Biochemist: The site is a largely helical face of a STAS domain-containing protein from Streptomyces, where charged side chains lie among leucines and aromatic rings. An antibody Fv has to cover the greasy parts without leaving buried charges unpaired.

The target sequence is: MWVIRLWGDFDAHSIHVVERVSYEVLRSSVAPVVFDLRQVTFVNTALLNHLIALRLHRRVGLVGADRLMRLMIEVSGAALPVFVDLAAARSALSADEAPEA

The starting Fv is: VH: DVQLQESGPSLVKPSQTLSLTCSVTGDSVSRNPWSWIRKFPGNRLEYMGYVDSAGNAFYNPSLKSRISITRDTSKNQYYLDLNSVTTEDTATYYCANGSLEYWGQGTLVTVSA VL: DIVLTQSPATLSVTPGNSVSLSCRASQSVFKALHWYQQKSHESPRLLIKFADTLESGIPSRFSGSGSGTDFTLSINSVETEDFGMYFCQQSYNLPFTFGGGTKLEIK

Co-folded model of the target and the binder:
Amino acid sequence: MWVIRLWGDFDAHSIHVVERVSYEVLRSSVAPVVFDLRQVTFVNTALLNHLIALRLHRRVGLVGADRLMRLMIEVSGAALPVFVDLAAARSALSADEAPEA
Amino acid sequence: DVQLQESGPSLVKPSQTLSLTCSVTGDSVSRNPWSWIRKFPGNRLEYMGYVDSAGNAFYNPSLKSRISITRDTSKNQYYLDLNSVTTEDTATYYCANGSLEYWGQGTLVTVSA
Amino acid sequence: DIVLTQSPATLSVTPGNSVSLSCRASQSVFKALHWYQQKSHESPRLLIKFADTLESGIPSRFSGSGSGTDFTLSINSVETEDFGMYFCQQSYNLPFTFGGGTKLEIK
């Protein structure tokens, strides 16, 4: 399981940093990815849209999504699980991991 | 191995609904997103949409009012319905997984009076 | 939608020679660009994922490069089995989009 920890504000101007890290992880590994948002102070639909596209390639989960982020996920209709902590995420995502043939 | 196979009619009349089934083996329809793609005469490919692991769908805005993608997890199948077809919907239709790594063989659907 | 422009539309090559195919995106797609081969009466076959990562089971004479808007598929020493259509596809934004294709044919 990969963990991508984010700090600060993320919008359309700053999301490219997250995108670059995300695609490098996807190129180098098939493992599930968890985004740790516990230190994030602001997000908008830029992060959500990135996660929506990313989850077609990998299992993606979140830790530390606040009430607003969770509402945006619900409104989007996308399957993006939010976990209470990294241990819960690791347990859930590793249990569902199937090796490719 | 993951395998996908399209099935359905090869001929549909204008104004009717085109309905296709994708049967999946080697993976679960409930665990991953699953996609539909079509290829028009002249080699133009169009991504139509997906159904995800929660049963929610995304539709290409070009098709939004006409398209439905659903699934039946007990049969390990997912479906495409395209309403109000015209001759411009004549294409080879493919099912595929979310990352478009695994594709079905494709089925040609002709829309003709 | 993100437009992918492939060039040339047709490429004639003698087996044993090397070729490069181009894909240009209308905006940055970072590394979320993939290459497919499609032969007559077959489904698309993934060759290269994430711009430069060779799919399992694909011969090493295929390689990919690029990032952002400009991408290249290279075939080193083309074999007769390589003739057919080649498409690029982006997975940066929904809907996913495909290039118009390059036909690789025998000279």

Structural biologist: All structures and binding effects here are computed, and none is an experimental measurement. Numbering runs sequentially along each chain. Binder residues carry VH or VL, and the rest are the target's.

Biochemist: Does VH Y50L/S53T help or hurt?

Structural biologist: It hurts badly, by prediction. VH Y50 hydrogen-bonds to R55 and lies against R55 and L56, while VH S53 only grazes A79. Leucine has neither ring nor hydroxyl, but the mutant gives no reliable complex, so the cause is uncertain.

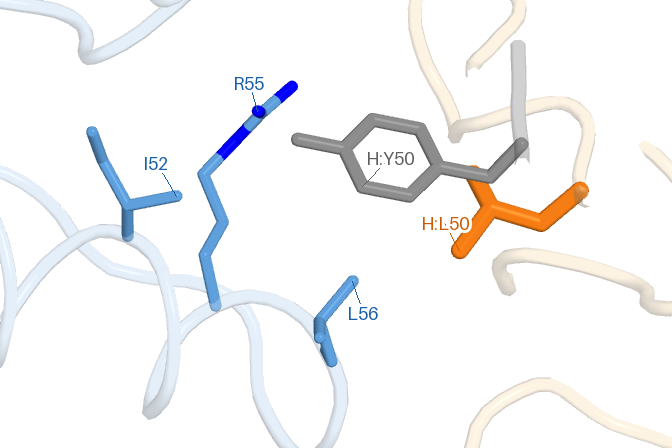
VH Y50L near I52, R55 and L56, with the old side chain gray, the new one orange and target residues blue. Only one of the repeated predictions is pictured each time, with dashes for its possible hydrogen bonds; the description keeps to bonds found in a majority of the models.

Biochemist: Is VH A54S with VL K31Y/T53E an improvement?

Structural biologist: No, a large predicted regression. VL K31 rests against the like-charged R27, and VH A54 and VL T53 skim A79 and R27 respectively. The mutant cannot be placed with confidence, and those old contacts don't explain the loss.

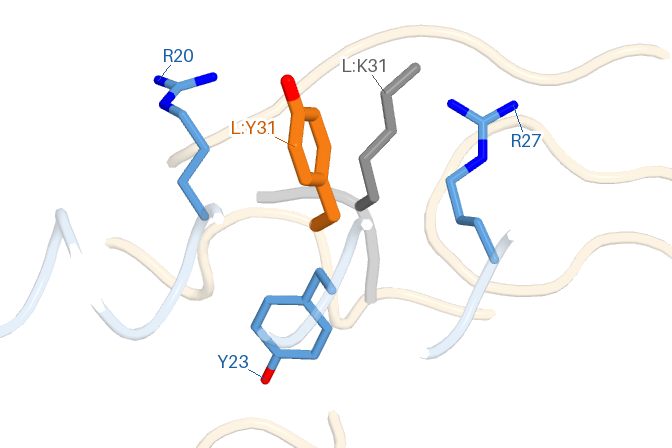
VL K31Y with R20, Y23 and R27.

Biochemist: What consequence does VH Y50H/Y102E with VL H34Y have?

Structural biologist: Predicted binding becomes much weaker. VH H50 keeps L56 but loses R55. VL Y34 gains a hydrogen bond to H57, yet VL S91 stops packing there and VL F30 leaves Y23. VH position 102 has no steady contact either way. The losses seem to outweigh the gains.

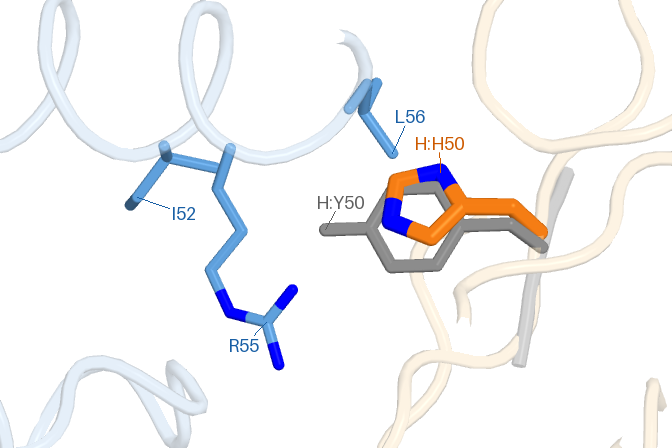
VH Y50H with I52, R55 and L56.

Biochemist: Does VL K31L alone hurt or help?

Structural biologist: It is predicted to help, and becomes the running best. The CDR-L1 lysine holds a positive charge beside R27, whereas leucine packs against both R27 and Y23. It probably relieves repulsion while covering the ring and the arginine's hydrocarbon stem.

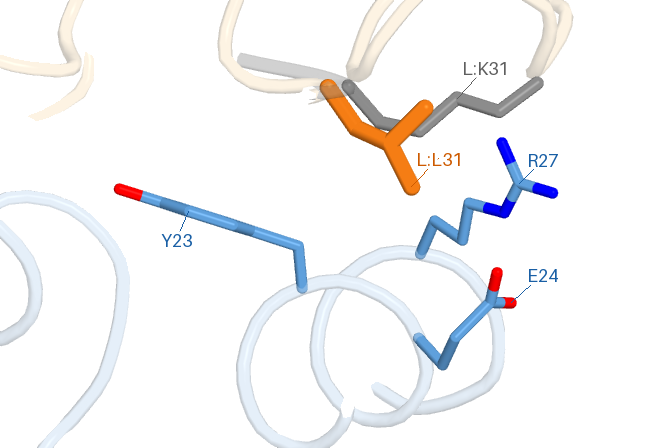
VL K31L with Y23, E24 and R27.

Biochemist: On that background, is VH G98Y with VL L31Y an improvement?

Structural biologist: No, modelled binding falls sharply. VH Y98 hydrogen-bonds to the L56 backbone, which the glycine only brushes, but the binder shifts. VL Y31 keeps Y23 and loses R27, VH P33 leaves L56, and VH Y50 loses its bond to R55. The added bulk may not fit the original arrangement.

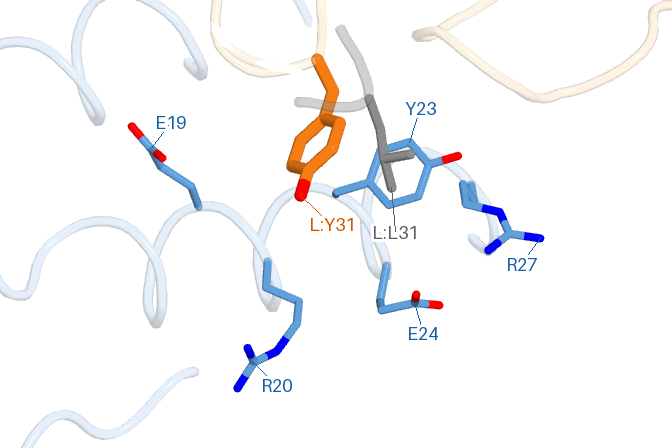
VL L31Y with E19, R20, Y23, E24 and R27.

Biochemist: What does VH P33L/A54L with VL F50Y do?

Structural biologist: Expected binding becomes far weaker. VH P33 sits on L56, VH A54 is marginal, and VL F50 nestles among Y23, L26, R27 and H57. Even an added hydroxyl could crowd that spot, but with no dependable structure I can't single out a substitution.

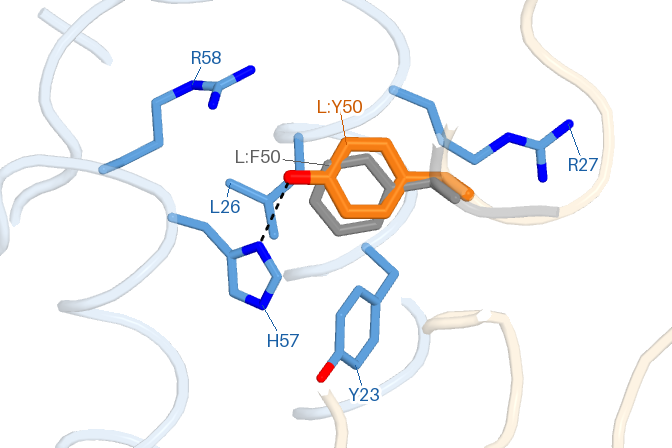
VL F50Y with Y23, L26, R27, H57 and R58.

Biochemist: Does VH R31K/S99W with VL L31I help or hurt?

Structural biologist: It hurts greatly in the prediction, and no credible arrangement emerges. In the running best, VH R31 reaches E97 and A98, VL L31 covers Y23 and R27, and VH S99 makes a backbone-to-backbone hydrogen bond with L56. Tryptophan may be too large for so close an approach, though it isn't tried alone.

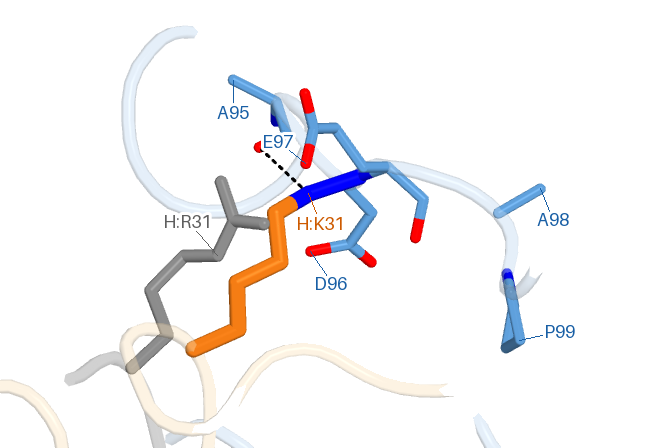
VH R31K with target residues A95 through P99.

Biochemist: Does VH P33M with VL T53D improve binding?

Structural biologist: No, the prediction is much worse. Methionine adds R55 to the proline's L56 contact, but VL D53, like the threonine, hardly reaches R27. VL L31 loses Y23 and VH R31 loses A98. Proline's rigidity may matter to CDR-H1, though these contacts explain little.

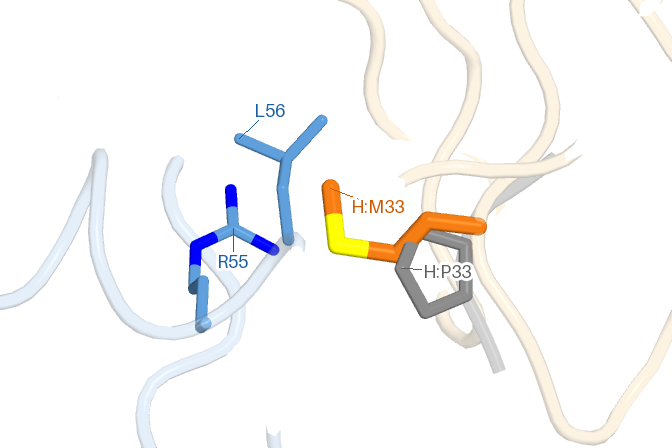
VH P33M with R55 and L56.

Biochemist: What follows from VH D52N/S53D/S99G?

Structural biologist: Predicted binding becomes stronger, making this the running best. The salt bridge to R55 moves along CDR-H2 from VH position 52 to 53, and VH N52 bonds to the G77 backbone where the aspartate bonded to that of A79. VH G99 stops packing on H57 but keeps the backbone bond to L56, which needs no side chain. VH Y50 lets go of R55, whose new partners include the VH R31 backbone. The credit belongs to the set.

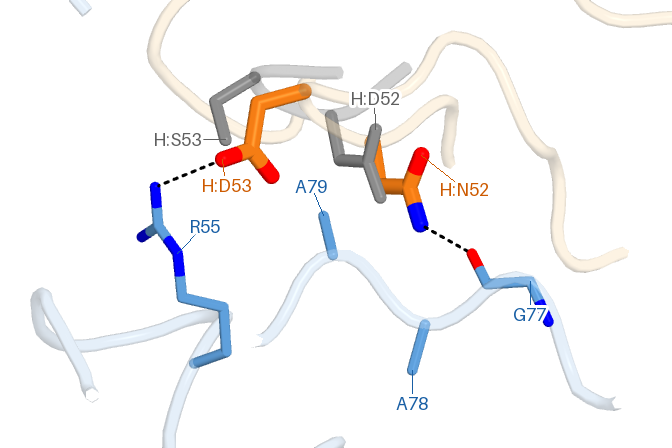
VH D52N/S53D with R55, G77, A78 and A79.

Biochemist: Does adding VH A54R hurt or help?

Structural biologist: Neither, by prediction, so it isn't kept. Alanine scarcely meets A79, while arginine packs on it and bonds to the A78 backbone. Ordering a long, flexible side chain may cost as much as that returns.

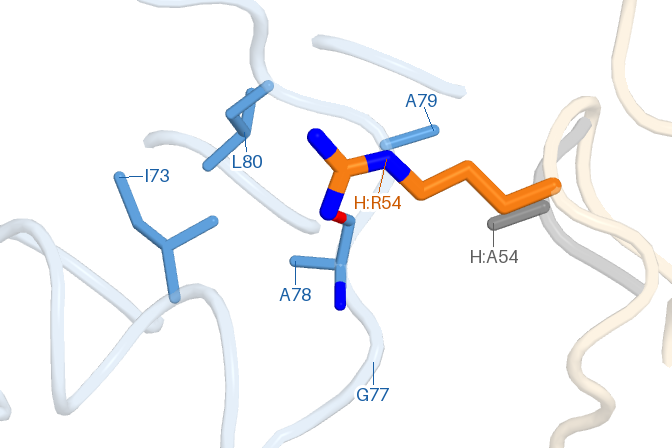
VH A54R with I73, G77, A78, A79 and L80.

Biochemist: Is VH N32D an improvement?

Structural biologist: No, computed binding is about the same, and the asparagine stays. Aspartate turns a glancing contact with R55 into salt bridges with R55 and R59. Stripping water from those charges perhaps cancels the attraction.

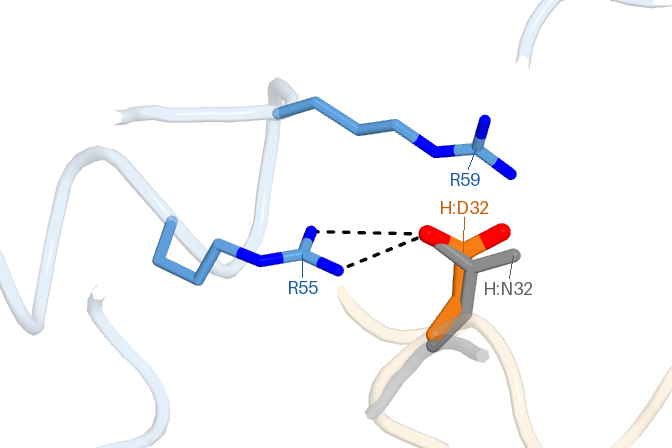
VH N32D with R55 and R59.

Biochemist: What is the effect of VH G98N?

Structural biologist: Predicted binding becomes far weaker. Glycine brushes L56, and asparagine merely brushes L56, H57 and R58, so contacts don't account for it. Since the mutant with tyrosine here also fares badly, CDR-H3 may need glycine's small size or backbone freedom.

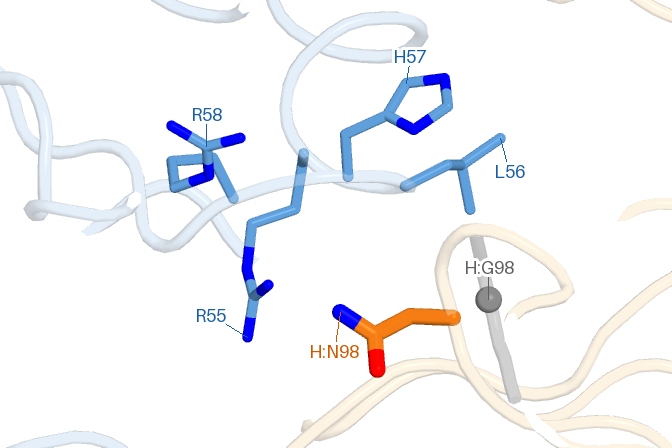
VH G98N with R55, L56, H57 and R58.

Biochemist: Does VH P33V with VL F50L help or hurt?

Structural biologist: It is expected to hurt a great deal. Valine touches R55 instead of L56. VL L50 keeps Y23 and L26 but misses R27 and H57, and neighbouring VL contacts loosen. Leucine probably cannot span what the flat ring does, though the valine may share the blame.

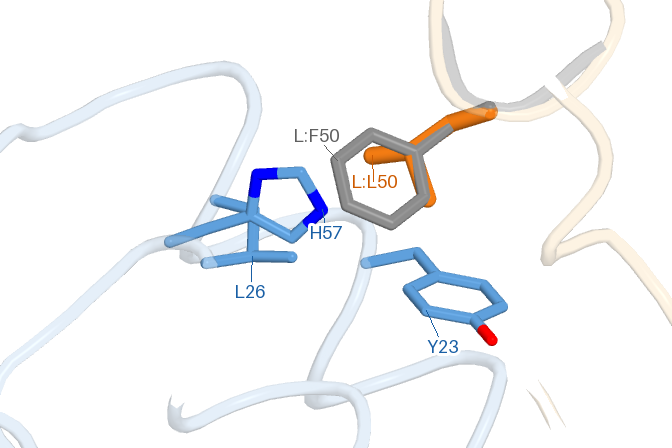
VL F50L with Y23, L26 and H57, the old binder superimposed on the new pose.

Biochemist: Does VH D53N with VL Y92R represent an improvement?

Structural biologist: Yes, a predicted improvement, and it becomes the running best. In CDR-L3, tyrosine hydrogen-bonds to E19 and packs on E19 and Y23, while arginine forms a salt bridge with E19. VH N53 trades the R55 salt bridge for a bond to the A79 backbone, and VH N52 adds one to A78. Charge pairing at E19 and amide bonding along the loop are both plausible causes.

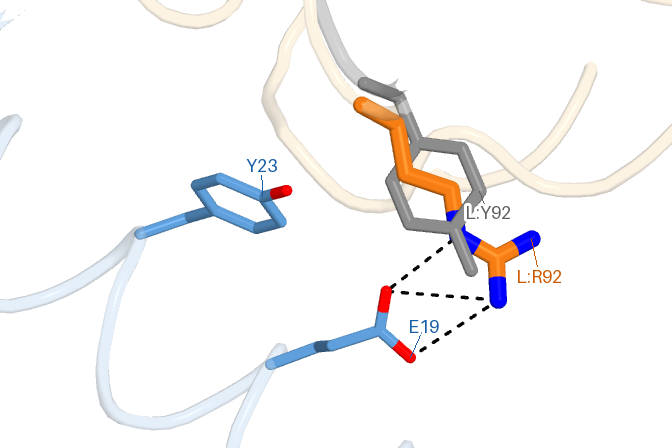
VL Y92R with E19 and Y23.

Biochemist: What consequence does VL F30Y/S91F/F96W have?

Structural biologist: Modelled binding becomes much weaker. VL W96 adds A53 to its L56 contact and VL F91 reaches Y23, but the serine's hydrogen bond to H57 is gone, although VL H34 forms one. VL Y30 loses H16, and VL L31 loses E24 and R27. Together the larger side chains may pry VL out of position.

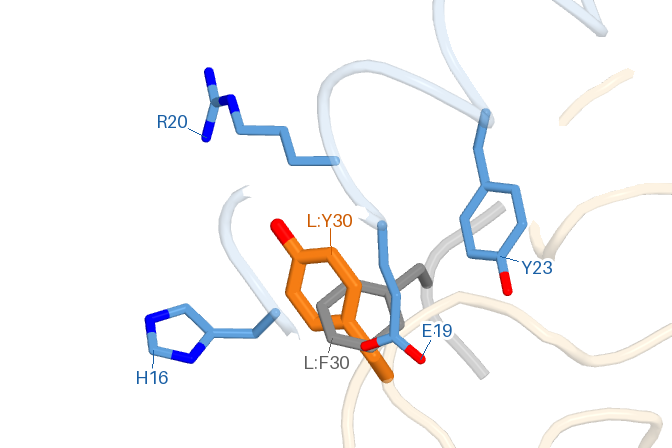
VL F30Y with H16, E19, R20 and Y23.

Biochemist: Which design is best overall?

Structural biologist: The one with VH D52N/S53N/S99G and VL K31L/Y92R. Its interface is confidently modelled, and its predicted binding is far better than the starting Fv's.

Its sequence is: VH: DVQLQESGPSLVKPSQTLSLTCSVTGDSVSRNPWSWIRKFPGNRLEYMGYVNNAGNAFYNPSLKSRISITRDTSKNQYYLDLNSVTTEDTATYYCANGGLEYWGQGTLVTVSA VL: DIVLTQSPATLSVTPGNSVSLSCRASQSVFLALHWYQQKSHESPRLLIKFADTLESGIPSRFSGSGSGTDFTLSINSVETEDFGMYFCQQSRNLPFTFGGGTKLEIK

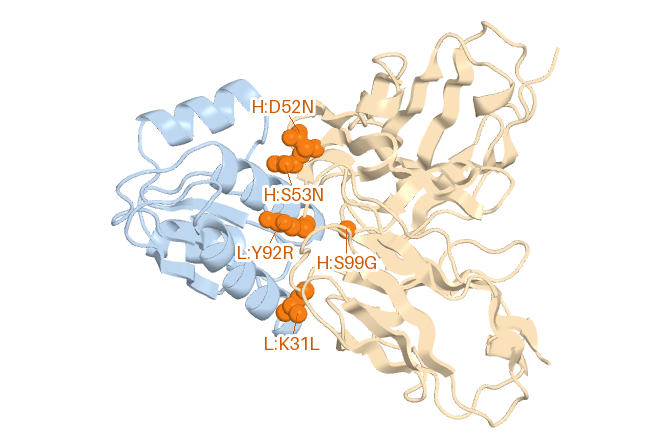
The final complex, with the target pale blue, the binder pale orange and side chains that differ from the start as orange spheres.

Biochemist: So what does this target want from a binder?

Structural biologist: The predictions favor nonpolar cover around Y23 from VL F30, L31, A32 and F50, and around L56 from VH P33 and Y50 and VL L94 and F96. They favor opposite charges at E19 and R27, supplied by VL R92 and D52, and a small hydrogen-bonding side chain, VL S91, at H57. Asparagines at VH 52, 53 and 56 suit the backbone from G77 to A79, and glycines at VH 98 and 99 suit the close approach to L56.

They disfavor a positive charge at VL 31 and replacing VH G98. Mutants that replace VH P33, VH Y50 or VL F50 all fare badly, though always alongside other substitutions. Extra bulk in the core looks risky, and an added salt bridge or hydrogen bond does not by itself raise predicted affinity.